Scientist: The target is the protein component of ribonuclease P from Eubacteriales: MSKVLTLKKRKNFRQVYKYGFFVSNRLLVLYFLKNKENKKGHFGFVVSKKVGKAVVRNRLRRLLKEVCRLNEAIFPKDYNIVILARKGAAKESYHSLKMCLLKLSKNAQEKGGFNVN

The starting design is a 69-residue minibinder: QAYYYDASADEAIYEILERMVSEAASLSGVSDDDYVFSEPSDLGLVSELDELLDAADAAADDDDDDDDD

A model of the two together, with the target as the first chain:
């Protein structure tokens, strides 16, 4: 049971983009949309073409998925979350991406009014 | 089955997502490299995003609405 639940269908991403809120910095953008109460949220992973060629983008997707898989506690449980990697993320390590996600999620809690506890 | 997006298939959509960040940063008076917080409904791009998603959905069969697990 250690697998990250991920968003499927385009319409689920659409709801997050359209109705959610987002936080961003140079490396990443995080979009958040609260799910129905007691429904576990899912993750979507999007890597901008500005980041690099396909091998670079696939590496980043794997790293971001791994960070989320190993560190679910830094994210709110009742939210669907889309993580977009920006061009600044191209050469970042697992640890750097983890710290970035932690900081963005903390900032989102302060502004968005949710608690990861 | 882990996630829906192949990023190369949805270029126009994530270009709009990047533009949402840039618009939010501009309204906040900061660089889009800085920390930005925004709701998409506060931006002028939601209608454009909605139209792109509607066109994509019309071209594709939307056959799975209950993707909870």
């Amino acid at each position: 049971m250690s697998k990250v639940l991920t968003l499927k269908k385009r319409k689920n991403f659409r709801q997050v983009y359209k109705y959610g809120f987002f936080v961003s910095n140079r490396l990443l953008v995080l979009y958040f949309l609260k799910n129905k109460e007691n429904k576990k949220g899912h993750f979507g992973f999007v890597v901008s073409k500005k980041v690099g060629k396909a091998v670079v983008r696939n590496r980043l997707r794997r790293l971001l998925k791994e960070v989320c898989r190993l560190n679910e506690a830094i994210f709110p449980k009742d939210y669907n979350i889309v993580i977009l990697a920006r061009k600044g993320a191209a050469k970042e390590s697992y640890h750097s991406l983890k710290m970035c996600l932690l900081k963005l999620s903390k900032n989102a809690q302060e502004k968005g009014g949710f608690n990861v506890n | 089955q882990a996630y829906y997006y192949d990023a190369s298939a949805d270029e126009a959509i994530y270009e709009i997502l990047e533009r949402m960040v840039s618009e939010a940063a501009s309204l906040s008076g900061v660089s889009d490299d800085d920390y930005v917080f925004s709701e998409p409904s506060d931006l002028g791009l939601v209608s454009e995003l909605d139209e792109l998603l509607d066109a994509a959905d019309a071209a594709a069969d939307d056959d799975d609405d209950d993707d909870d697990d």

What does the site look like?

Colleague: Every structure and effect here is computed, with no experimental confirmation. The binder's first helix lies across the target's sheet, meeting Phe22, Val29, Tyr31 and Leu84. Its second strand pairs with target Phe22 and Ser24, while its acidic second helix faces target Arg14 and Lys18.

Scientist: Does Ala7Val/Ser38Ala/Ser41Glu disrupt the binder's association with the target?

Colleague: No, predicted association is about the same, so the start remains the current lead. Binder Val7 finds no steady partner, and Glu41 only grazes target Lys18 and Tyr19. Binder Ala38 keeps serine's backbone hydrogen bond to target Phe22, which needs no hydroxyl.

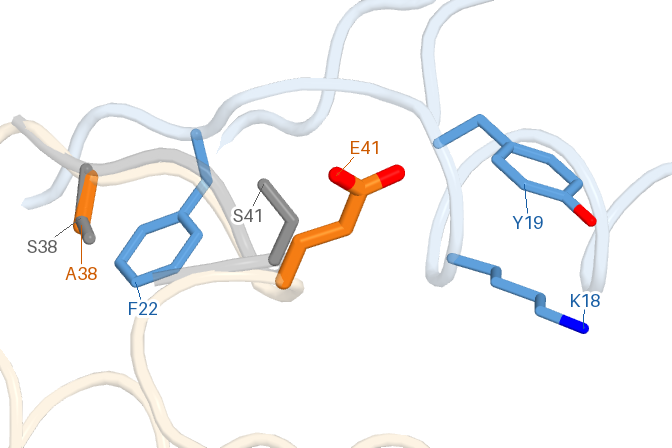
Ser38Ala/Ser41Glu, with old side chains gray, new ones orange, and target Lys18, Tyr19 and Phe22 blue. The close-ups each come from a single predicted structure, whose polar contacts are dashed; the text counts only contacts that most of the models share.

Scientist: What is the expected effect of Ala7Val/Ser8Pro?

Colleague: It is expected to enhance binding and becomes the current lead. The pose shifts, and this previously almost detached loop docks. Binder Val7 rests against target Gly44, Phe45 and Val46, with a backbone bond to Phe45, while Pro8 meets target Leu5. Valine made no such contacts in the previous candidate, so proline's rigidity may help position it.

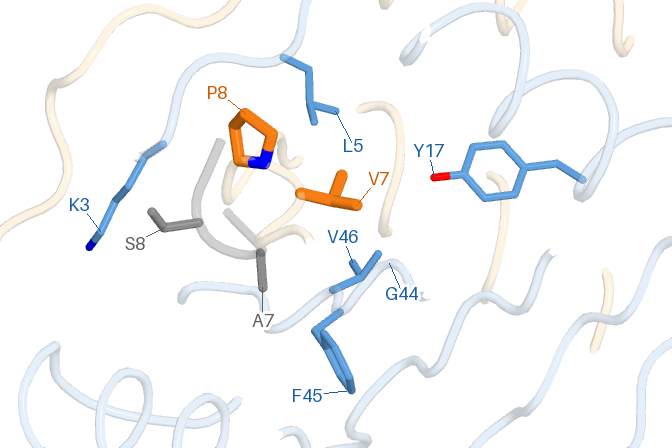
Ala7Val/Ser8Pro near target Leu5, Gly44, Phe45 and Val46, with the old binder overlaid on the new pose.

Scientist: Will Ala24Gly/Asp34Asn let the binder engage more strongly?

Colleague: No, less strongly in the prediction. Binder Ala24 touched target Phe22; glycine loses that contact and may loosen the first helix. Binder loop residue 34 only brushes target Ser24 and Asn25 either way, though losing its charge could also matter.

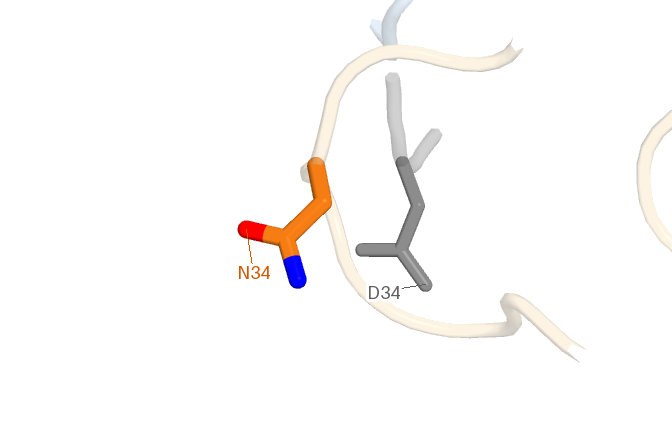
Asp34Asn, with the old binder overlaid on the new pose and no target residue near enough to draw.

Scientist: Tell me whether Gln1Glu/Tyr3Gln/Glu18Asp gains or loses affinity.

Colleague: It loses predicted affinity. Tyr3, in the binder's first strand, lay against target Lys40 and His42 and made backbone bonds to Gly41 and Phe43. Glutamine keeps none of this. Binder Gln1 had little contact to lose, and Asp18 retains the salt bridge to target Arg86, so the strand edit seems the likeliest cause.

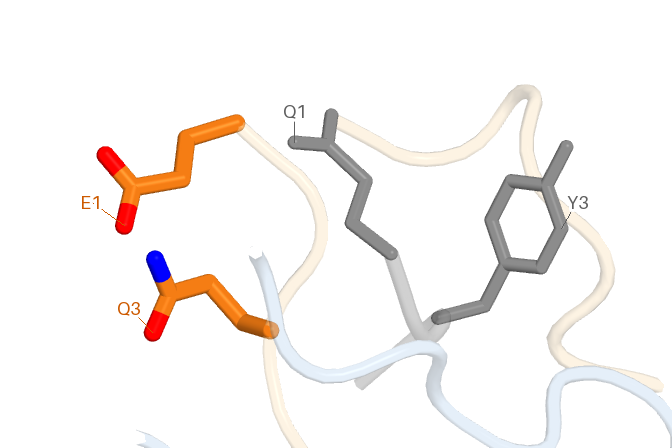
Gln1Glu/Tyr3Gln, with the old binder overlaid on the new pose and no target residue near enough to draw.

Scientist: Describe the binding consequence of Tyr4Asn/Ala24Gly.

Colleague: Decline, as modelled. Binder Tyr4 nestled among target Phe43, Phe45, Lys65, Cys68 and Arg69 and hydrogen-bonded to Glu72. The smaller asparagine merely skims target Thr6, and the pose shifts. Binder Gly24 again gives up target Phe22, so both edits may contribute.

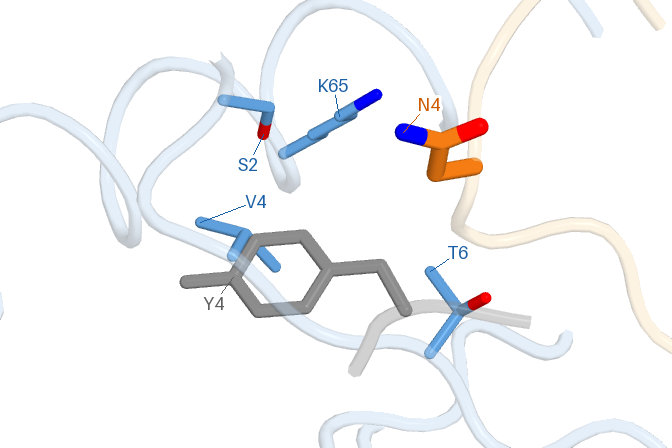
Tyr4Asn near target Ser2, Val4, Thr6 and Lys65, with the old binder overlaid on the new pose.

Scientist: Is Ala2Pro/Tyr35Glu/Pro40Asn a weaker or stronger partner?

Colleague: Stronger, the prediction suggests, and these loop edits all join the current lead. Binder Pro2 keeps target Phe43 and adds Glu72. Binder Glu35 trades tyrosine's packing against target Val23, Leu104 and Asn107 for a salt bridge to Lys103. Unlike proline, binder Asn40 can donate hydrogen bonds, and it bonds to the target backbone at Val16, Tyr17 and Gly20. No single edit can take the credit.

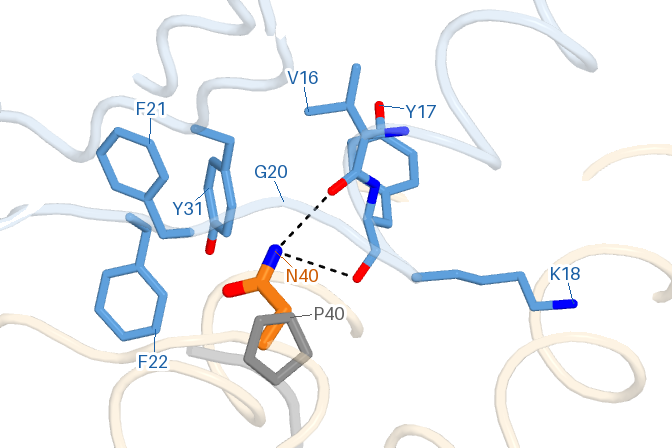
Pro40Asn beside target Val16, Tyr17, Gly20 and Phe21.

Scientist: Does Glu11Met/Leu17Glu/Ala24Glu disrupt association?

Colleague: Yes, predicted association is severely disrupted, leaving no reliable pose to inspect. In the current lead's first helix, Leu17 touches target Tyr17, Tyr31 and Leu84, and Ala24 touches target Phe22. Burying carboxylates on that hydrophobic face is probably costly. Methionine also lacks the group binder Glu11 uses to bond to target Lys49's backbone.

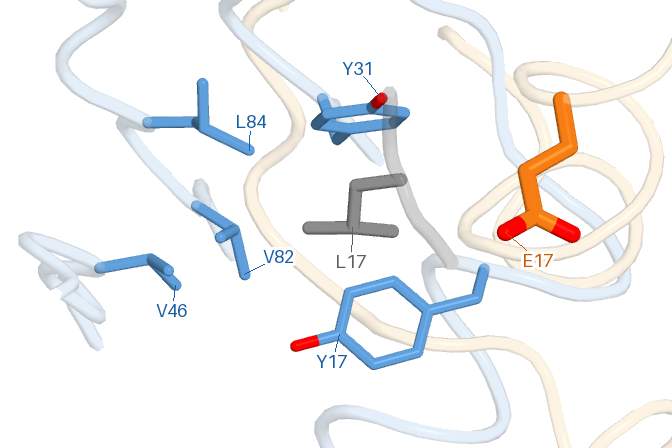
Leu17Glu overlaid on the earlier pose, near target Tyr17, Tyr31 and Leu84.

Scientist: What effect should we expect from Glu11Leu/Phe37Glu/Asp50Gly?

Colleague: It is expected to diminish binding greatly, and the binder's placement becomes uncertain. The edits remove binder Glu11's hydrogen-bonding group, the second-strand ring covering target Phe21, Val23 and Lys111, and a second-helix acid paired with target Arg14 and Lys18. Any of these could matter.

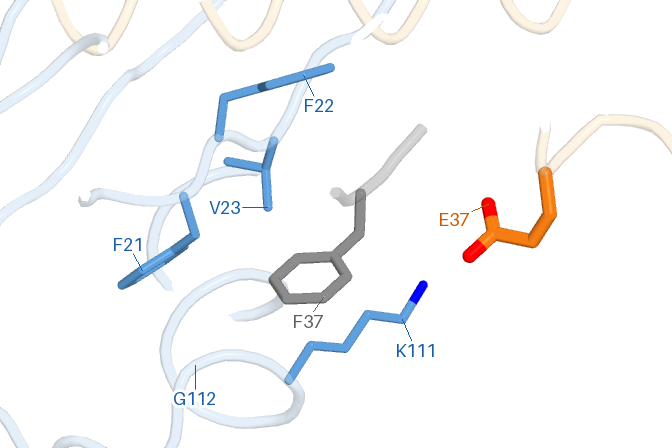
Phe37Glu overlaid on the earlier pose, near target Phe21, Val23 and Lys111.

Scientist: Will Glu15Lys/Ser38Asn/Leu53Arg let the binder engage more strongly?

Colleague: No, far less strongly by prediction, with no dependable pose. Binder Glu15 paired with target Lys50, and Leu53 leaned on target Arg14 and Tyr17, so the new positive charges may be repelled. Asparagine's effect on the binder strand beside target Phe22 cannot be separated out.

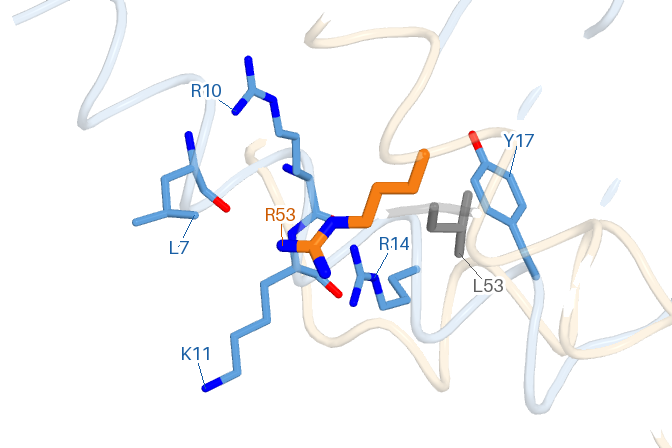
Leu53Arg overlaid on the earlier pose, near target Arg10, Lys11, Arg14 and Tyr17.

Scientist: Does Glu15Asp/Glu18Met gain or lose affinity?

Colleague: It gains predicted affinity and becomes the current lead. In the binder's first helix, Asp15 preserves the salt bridge to target Lys50. Binder Met18 exchanges a salt bridge with target Arg86 for packing against Val29, Leu84 and Arg86 itself. A flexible nonpolar chain plausibly suits this edge of the hydrophobic patch, although the edits come together.

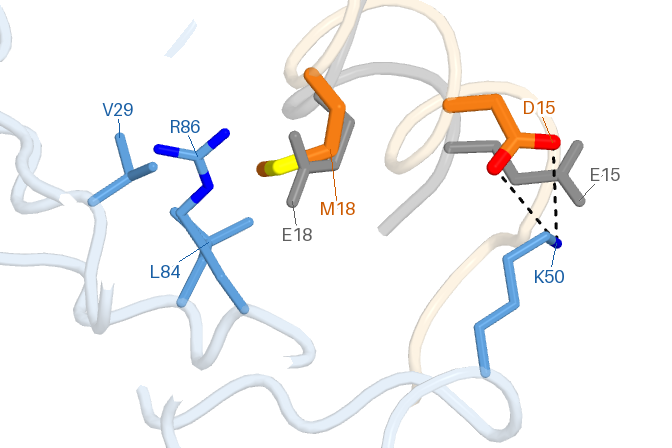
Glu15Asp/Glu18Met with target Val29, Lys50, Leu84 and Arg86.

Scientist: Briefly, what is the consequence of Asp33Leu/Asp68Phe?

Colleague: A steep predicted decline, without a trustworthy pose. Binder loop residue Asp33 lay against target Arg26 and bonded to its backbone, whereas Asp68 in the binder's tail had no steady partner. Losing negative charge near a basic target may hurt, but the contacts do not explain so large a drop.

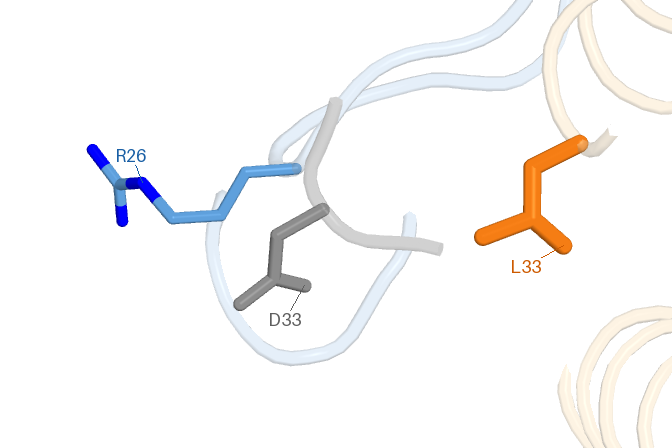
Asp33Leu overlaid on the earlier pose, beside target Arg26.

Scientist: Is Asp6Phe/Asp57Lys a weaker or stronger partner?

Colleague: Much weaker, it appears from the prediction, which cannot place it reliably. Asp6 in the binder's first strand formed a salt bridge with target Lys65, and Asp57 in its second helix formed one with target Arg14. Neither replacement can do that, and lysine may add repulsion.

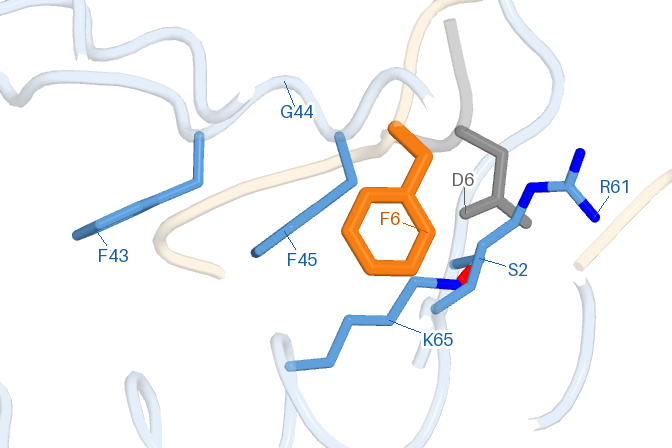
Asp6Phe overlaid on the earlier pose, near target Phe45, Arg61 and Lys65.

Scientist: Does Ser41Glu/Asp54Ala disrupt association?

Colleague: Yes, modelled association suffers greatly, and no convincing pose emerges. Alanine removes the second-helix acid that paired with target Lys18. Binder Ser41 had no steady contact, and Ser41Glu appeared in an earlier neutral candidate. That points toward Asp54Ala, though the surrounding design has since changed.

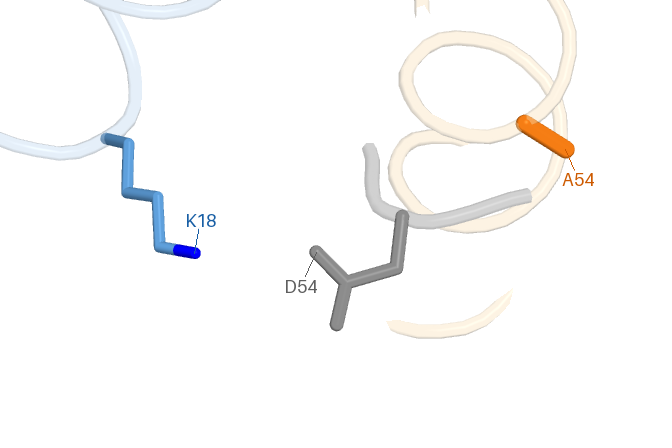
Asp54Ala overlaid on the earlier pose, beside target Lys18.

Scientist: What is the expected effect of Leu53Gln/Asp57Glu?

Colleague: It is expected to diminish binding sharply. Binder Leu53 spanned target Arg14, Tyr17 and Lys18, but glutamine touches only Arg14. Binder Glu57 keeps the salt bridge to target Arg14 and loses Lys11. The pose shifts and the binder's first strand loses contacts too, suggesting that this helix helps seat the whole binder.

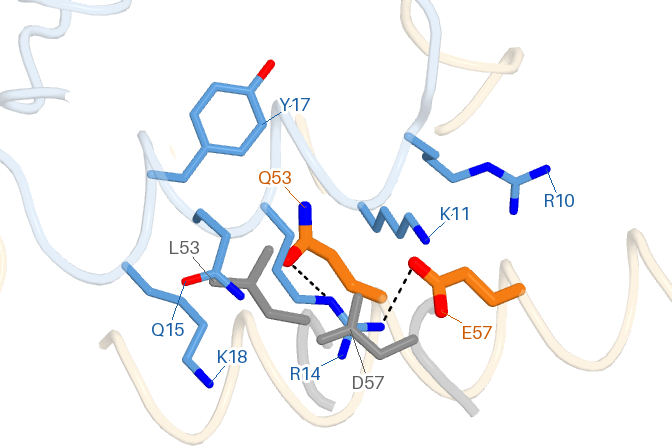
Leu53Gln/Asp57Glu with target Lys11, Arg14, Tyr17 and Lys18.

Scientist: Will Tyr5Pro/Leu49Arg let the binder engage more strongly?

Colleague: No, predicted engagement is far weaker and the pose unresolved. Binder Tyr5 contacted target residues including Leu5, Phe13 and His42, with backbone bonds to Phe43 and Phe45. Proline lacks both the aromatic ring and the amide hydrogen, so it probably breaks that pairing. Binder Leu49 only grazed target Tyr17, but arginine brings positive charge toward a basic helix.

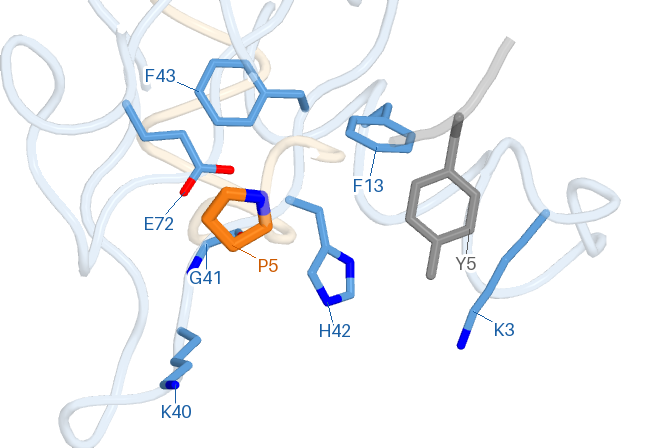
Tyr5Pro overlaid on the earlier pose, near target Lys3, Phe13, His42 and Phe43.

Scientist: Tell me whether Ser38Ala/Leu53Gln gains or loses affinity.

Colleague: It loses computed affinity. Binder Ala38 preserves the contacts with target Phe22, as it did in the neutral candidate, while Gln53 again lets go of target Tyr17 and Lys18. That suggests leucine's nonpolar bulk matters here.

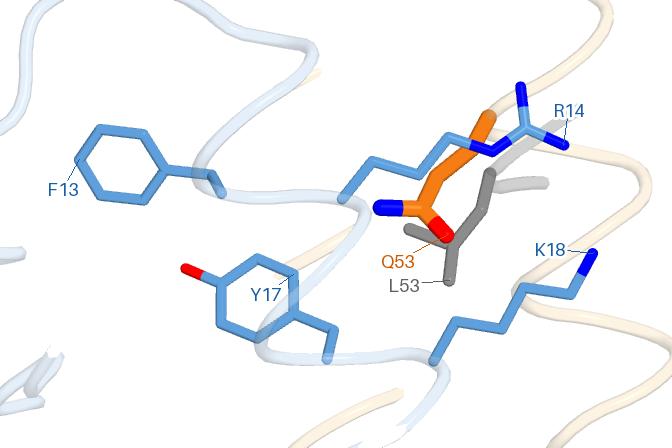
Leu53Gln with target Phe13, Arg14, Tyr17 and Lys18.

Scientist: Which design comes out best overall?

Colleague: The one carrying Ala2Pro/Ala7Val/Ser8Pro/Glu15Asp/Glu18Met/Tyr35Glu/Pro40Asn, predicted to bind far better than the start and with a confidently modelled interface: QPYYYDVPADEAIYDILMRMVSEAASLSGVSDDDEVFSENSDLGLVSELDELLDAADAAADDDDDDDDD

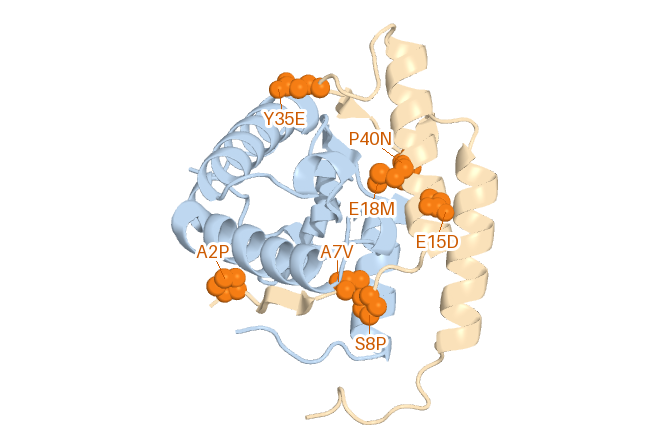
The final complex, with the target pale blue, the binder pale orange and side chains that differ from the start as orange spheres.

Scientist: So what does this target want from a binder?

Colleague: The predictions favor backbone pairing in two places: binder residues 3 to 7 along target Phe43 and Phe45, and binder 36 to 38 along target Phe22 and Ser24. On the binder, they favor aromatics at 3, 4, 5 and 37, Val7 with Pro8, and Pro2, Glu35 and Asn40 as a set. Nonpolar side chains at binder 17, 18, 21 and 24 suit the target's sheet, and leucine at 53 suits the patch around target Tyr17. Acids at binder 6, 15, 54 and 57 match the surrounding lysines and arginines.

The predictions disfavor charges on the hydrophobic face, positive residues opposite basic ones, proline within the pairing strand and glycine in the helices. Removing an acid usually accompanies weaker predicted binding, though at binder 18 new packing appears to repay the loss. Because every candidate combines edits, each preference for a single position remains an inference.